A phenylalanine on a helix near the C-terminus of tubulin-specific chaperone A from Hymenoscyphus was the landmark of this site. The starting design, a helical minibinder of 65 residues, gathered side chains from its second, third and fourth helices around that ring, while its first helix lay against another stretch of the target.

Target: MSTPSSTPASQSTNTQTPLQIAEAKMKAAGSKQLEIRYRNWVLAQPKLNEVRQDMKDIYEHMRPLITKYNKAVDEKDEAIAKEAGKEIYHLELHLDHLNQLVNESIPEQNWKEEYDADQEILNAFEEMSALKESST

Starting binder: MSELVRRAKNYVEIRDDYGEEELLEIVSRYFEEMSLDEQKEFLRIVQRIFPPLAMDLITKFASRR

Predicted starting complex, target first:
Amino acid sequence: MSTPSSTPASQSTNTQTPLQIAEAKMKAAGSKQLEIRYRNWVLAQPKLNEVRQDMKDIYEHMRPLITKYNKAVDEKDEAIAKEAGKEIYHLELHLDHLNQLVNESIPEQNWKEEYDADQEILNAFEEMSALKESST
Amino acid sequence: MSELVRRAKNYVEIRDDYGEEELLEIVSRYFEEMSLDEQKEFLRIVQRIFPPLAMDLITKFASRR
């Protein structure tokens, strides 16, 4: 883009405001992410089916631990909160491993596209947050 | 991971216990208290676990002034 259409100051005709641009970016990134994730979800079905019960079992094991953790935090029982938190962490590590197996079951480029799409949404969110701060 | 992010993540982990709108309201209250760095970390986590909730949070936060 070598044209001097760089318009640092005021834009009025068919140009969008910085906030409108950020909103459009977020909506486009969201639509793209949904499409990419659905495609990858379809591709990952064989591995997802393989690990589905293990993932379910982890969540069922985690549920009472989370309840125990929340109660301990509310009651300021540091020993129980630390113990429950430690068990939750180990279950989360196992879940992370299963998720990694699923990700590795699809082509690396598909996973990269998903990662990039996620980052686009986070970048748009950060941009909108900055614009809201400056426009108060 | 900060306490706010951990507490909110815990609700997402057991999301089946809540209605969709109830979960969003609970998580939004934690999200509102988070710093930008915490919000980005939390969104990264939620995008992996339950993507529709991440988009709902972003949309809700972006529409506020």

All structures here were modeled, so every effect on binding is a prediction, not a measurement. Each variant was built on and compared with the baseline, the best design up to that point.

## Variant 1: R15K and F61M

Binder Arg15 grazed target Tyr59, while Phe61 rested on the landmark ring, target Phe125, and made a backbone hydrogen bond to target Lys132. With both swaps, predicted engagement was preserved, and the baseline stayed. Lys15 had no lasting partner, and Met61 kept only the backbone bond. New packing, including binder Pro51 on target Leu34, may have offset the lost ring contact.

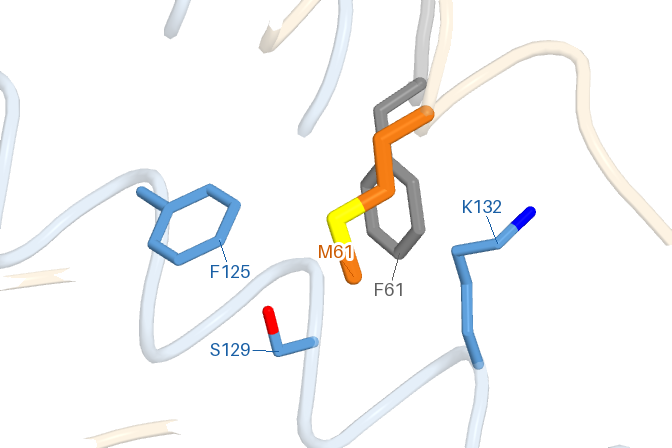
F61M beside target Phe125, Ser129 and Lys132, with the old side chain gray, the new one orange and target residues blue. Here and below, any dashes link polar atoms that lie close in one sampled model; only those that persist from model to model count as bonds in the text.

## Variant 2: K9E

Binder Lys9, in helix 1, formed a salt bridge with target Glu92. I judged the swap a heavy loser for predicted binding. The complex could no longer be modeled reliably, probably because reversing the charge turned attraction into repulsion.

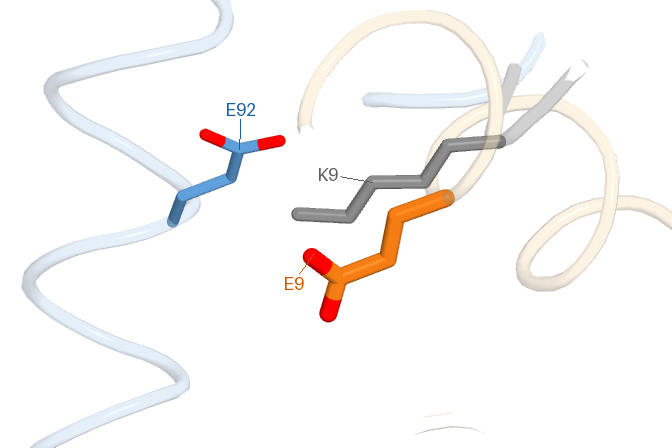
K9E with target Glu92.

## Variant 3: A62N and R64Y

Near the binder's tail, Ala62 leaned on target Met128 and Arg64 brushed target Lys132. When these swaps entered the baseline, modeled binding was essentially unchanged, and neither was kept. Asn62 held the Met128 contact and added a backbone hydrogen bond to Lys132, while Tyr64 found no stable partner. This edge seemed tolerant.

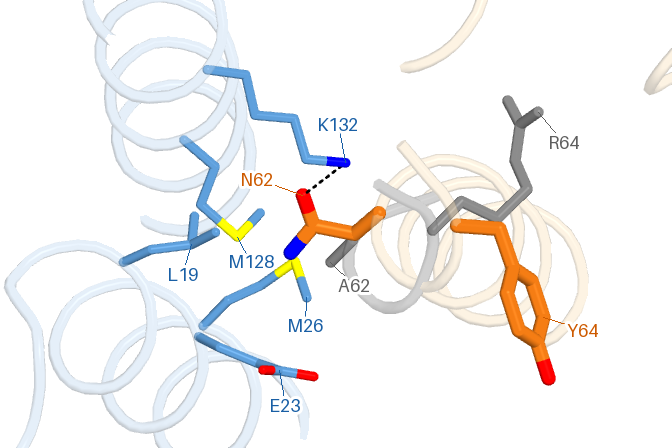
A62N and R64Y near target Met26, Met128 and Lys132.

## Variant 4: R44A and Q47K

In binder helix 3, Arg44 lay against target Leu122, while Gln47 packed on target Asp118 and had a backbone hydrogen bond with target Arg37. The variant's predicted affinity came out far behind, with no dependable bound arrangement. Alanine may have given up needed packing, or lysine may have been repelled by Arg37.

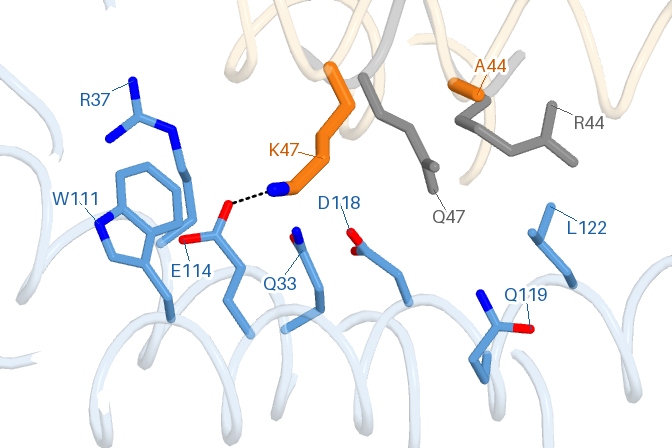
R44A and Q47K with target Arg37, Asp118 and Leu122.

## Variant 5: L36Q and P51Y

Binder Leu36 touched target Phe125, and Pro51, in the loop after helix 3, sat against target Arg37. The pair was a predicted loss for binding. Tyr51 still met Arg37 and hydrogen-bonded to target Gln33, but Gln36 disengaged and binder Gln39 also left Phe125. Thinner cover over that ring may have outweighed the new bond.

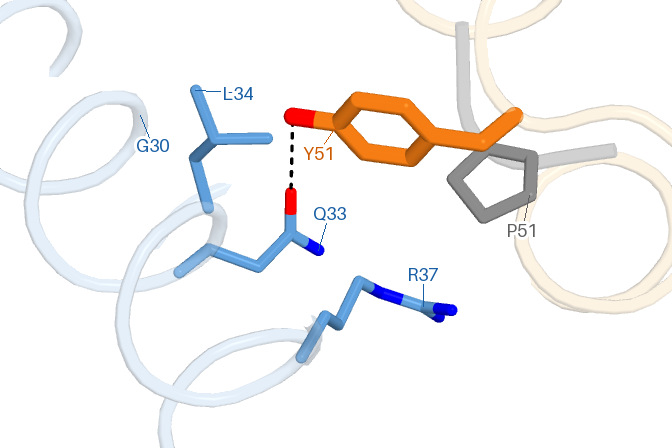
P51Y beside target Gln33, Leu34 and Arg37.

## Variant 6: L36P

Binder Leu36, a neighbor of target Phe125, was now changed alone. With proline there, expected engagement was severely impaired. Pro36 made no consistent contact. As with glutamine, nonpolar packing on the ring was gone, and proline may also have distorted helix 3.

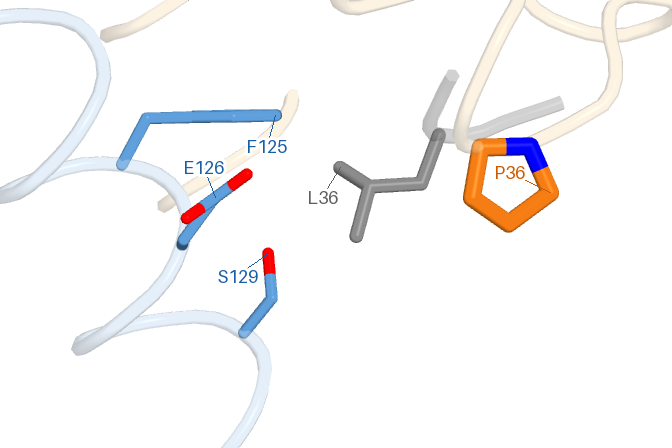
L36P near target Phe125, Glu126 and Ser129.

## Variant 7: F31W and R44S

Binder Phe31, in helix 2, met target Phe125, and Arg44 covered target Leu122. I rated the pair a clear loser, far down in predicted binding. Trp31 still reached Phe125, but Ser44 scarcely met Leu122. Despite some new packing nearby, binder Leu43, Met55 and Ile58 lost their respective holds on target Leu122, Ile121 and Phe125. Either the larger ring or the shorter side chain could have unsettled this hydrophobic cluster.

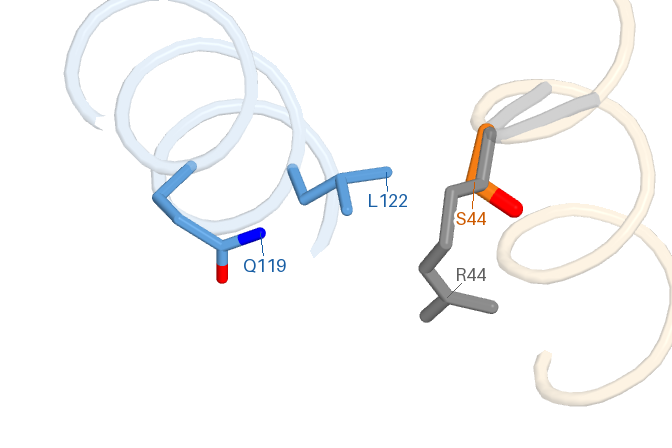
R44S with target Gln119 and Leu122.

## Variant 8: E13Y and R65N

Binder Glu13 lay on target Met62 and Ile66, close to the like charge of target Glu92, while the terminal Arg65 had no regular partner. Once both swaps were introduced, modeled binding improved, and this became the baseline. Tyr13 kept the old packing, extended it to target Tyr59 and Glu92, and hydrogen-bonded to Glu92. Asn65 only skimmed target Lys132. Trading repulsion for a hydrogen bond was the likelier explanation, though neither swap was tested alone.

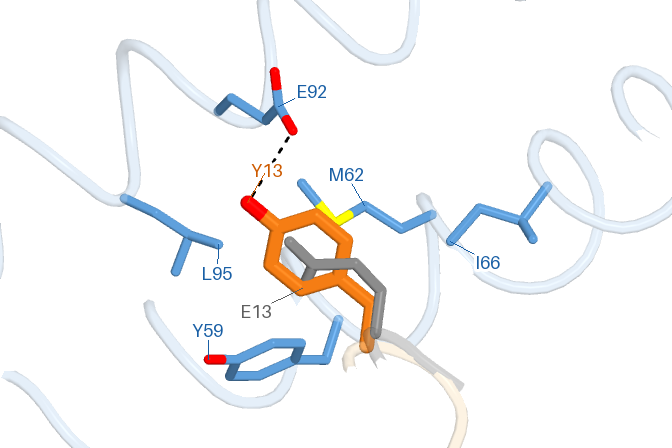
E13Y among target Tyr59, Met62, Ile66 and Glu92.

## Variant 9: R6M and R48Y

Binder Arg6 rested on target Tyr69. Arg48, salt-bridged to target Glu114 and Asp118 in the starting model, merely brushed target Arg37 in this baseline. The variant's computed affinity fell behind. Met6 stayed on Tyr69 and Tyr48 reached target Asn99, but binder Glu3 lost its hydrogen bond to Tyr69 and Met55 left target Met26. Removing two positive charges may have hurt against this acidic target.

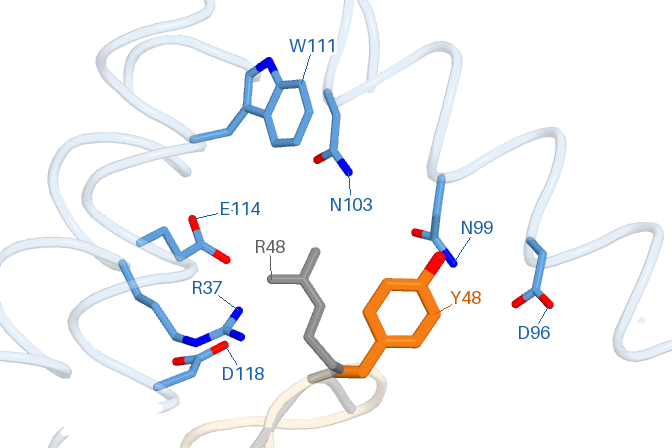
R48Y with target Arg37, Asn99, Glu114 and Asp118.

## Variant 10: Q47E and R48H

Binder Gln47 packed on target Asp118 and Leu122, with hydrogen bonds involving backbone atoms to Asp118 and target Arg37, which Arg48 just grazed. The swaps amounted to a loss in predicted binding. Glu47 hydrogen-bonded to target Gln33 and His48 to target Asn99, yet Glu47 put a negative charge beside Asp118. That repulsion, along with binder Lys40 and Ile58 slipping off target Phe125, plausibly outweighed the additions.

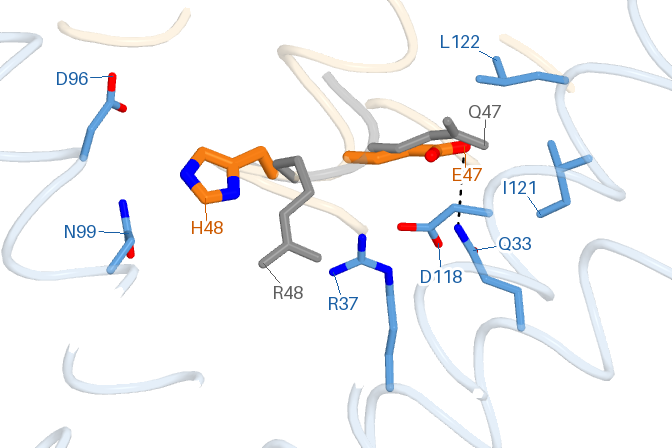
Q47E and R48H near target Gln33, Arg37, Asn99 and Asp118.

## Variant 11: Y11Q and Q47D

Binder Tyr11 hardly met target Asn70, while Gln47 spanned target Arg37, Asp118 and Leu122. With these swaps, predicted engagement was greatly impaired. Gln11 remained marginal. Asp47 gained a salt bridge to Arg37 but lost the glutamine's packing and faced the like charge of Asp118. Flanked by opposite charges, position 47 appeared best suited to a neutral side chain, although every replacement came with a second swap.

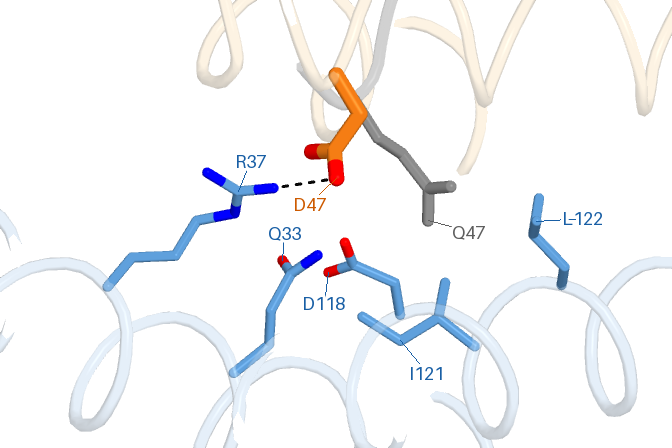
Q47D with target Arg37, Asp118 and Leu122.

## Variant 12: N10Y

Binder Asn10 packed on target Ile66 and hydrogen-bonded to target Asn70. I called this swap a winner for predicted binding, and it joined the baseline. Tyr10 gave up the hydrogen bond but lay across target Ile66, Tyr69 and Ile88. Covering that largely nonpolar patch was apparently worth more than the bond and some packing lost at binder helix 4.

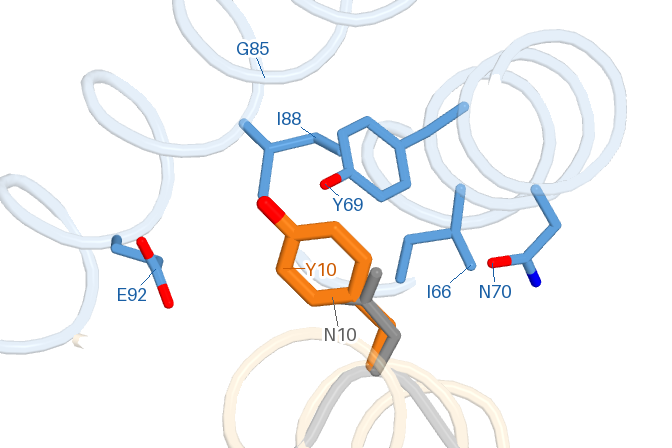
N10Y among target Ile66, Tyr69, Asn70 and Ile88.

## Variant 13: Y10L and Y11K

Binder Tyr10 covered target Ile66, Tyr69 and Ile88, and Tyr11 sat at the fringe of target Asn70. When both were replaced, modeled binding weakened. Lys11 was just as peripheral, while Leu10 kept Ile66 and Tyr69 but fell short of Ile88. Binder Arg6 also stopped packing on Tyr69. Position 10 probably needed reach as well as hydrophobicity, though Y11K may have contributed.

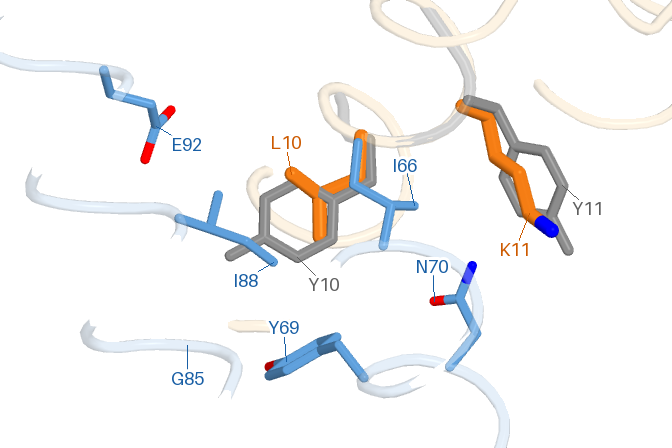
Y10L and Y11K near target Ile66, Tyr69, Asn70 and Ile88.

## Variant 14: P52E

Binder Pro52, at the start of helix 4, had no persistent contact with the target. The variant's expected affinity landed far behind, and no trustworthy complex emerged. Contacts did not explain this; the rigid proline may have shaped the turn that positions helix 4.

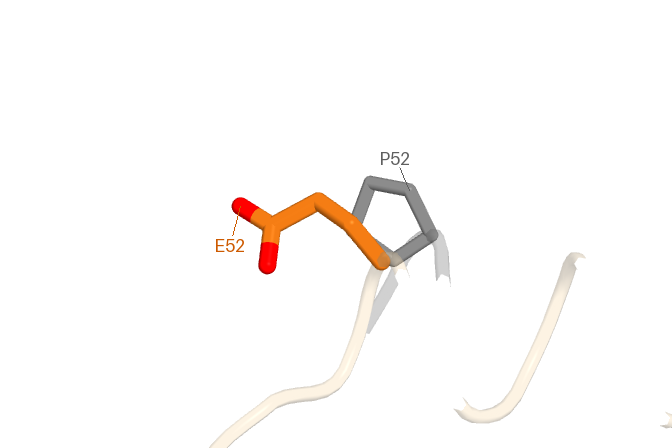
P52E, with no target residue close enough to draw.

## Variant 15: M55S and N65Y

Binder Met55, in helix 4, packed against target Met26 and Ile121, while Asn65 skimmed target Lys132. Together the swaps were a large predicted loss. Tyr65 settled on Lys132, but Ser55 only grazed target Leu34. A small polar residue probably left a hydrophobic gap that extra contact at the tail could not repay.

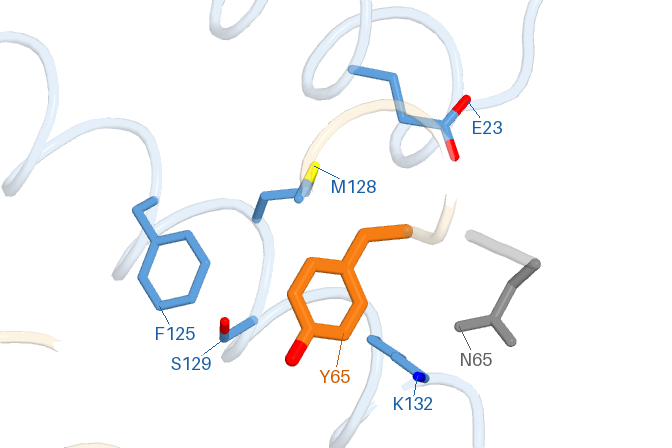
N65Y near target Met128, Ser129 and Lys132, with the old binder laid onto the new pose.

## Variant 16: R48K

Binder Arg48 made only glancing contact with target Arg37. With lysine in its place, computed engagement was impaired. Lys48 touched Arg37 just as lightly, so the contacts gave no explanation. Since the charge was retained, arginine's length or its broad guanidinium group may have mattered.

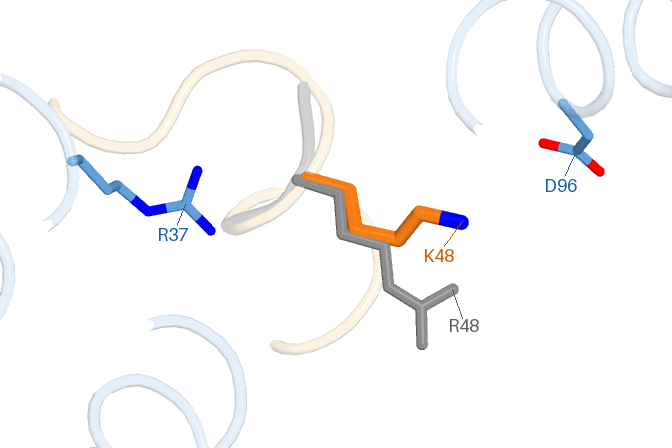
R48K with target Arg37 and Asp96.

## Variant 17: R7N and F61W

Binder Arg7 packed on target Tyr69 and Val73, hydrogen-bonded to Asn70 and formed a salt bridge with Asp74. Binder Phe61 lay on target Phe125 and Ser129, with a backbone bond to Lys132. I counted the pair a winner for predicted binding, and both swaps were kept. Asn7 retained only Tyr69, now with a hydrogen bond. Trp61 preserved the old contacts and spread onto target Met128 and Lys132, and binder Ile58 also reached Met128. The broader ring plausibly helped, but its share was not isolated.

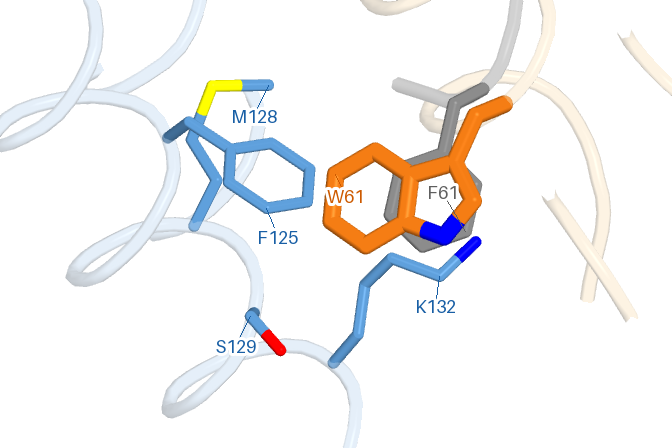
F61W against target Phe125, Met128, Ser129 and Lys132.

## What the predictions favored

The best design carried R7N, N10Y, E13Y, F61W and R65N, and its predicted binding was far better than the start's, with a confidently modeled interface.

Final binder: MSELVRNAKYYVYIRDDYGEEELLEIVSRYFEEMSLDEQKEFLRIVQRIFPPLAMDLITKWASRN

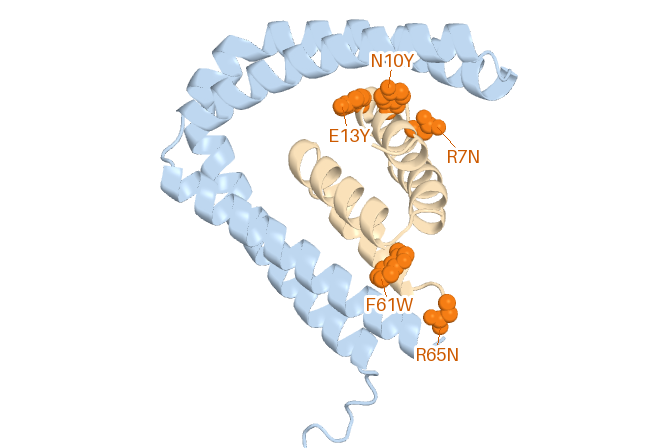
The final complex, with the target pale blue, the binder pale orange and side chains that differ from the start as orange spheres.

The predictions favored broad hydrophobic cover on two target patches. Around target Phe125, Ile121, Leu122, Met128 and Met26, that came from binder Phe31, Leu36, Leu43, Met55, Ile58 and Trp61, plus the long side chain of Arg44. Around target Ile66, it came from binder Ile14 and tyrosines at 10 and 13, one reaching target Ile88 and the other hydrogen-bonding to target Glu92.

Among polar positions, the models preferred binder Lys9 opposite target Glu92, neutral Gln47 between target Arg37 and Asp118, and Arg48, which in the final model again bridged to target Glu114 and Asp118. They argued against acids at binder positions 9 and 47, small residues at 44 and 55, proline at 36, and glutamate in place of Pro52. The evidence at 44, 47 and 55 came only from paired swaps and was less certain.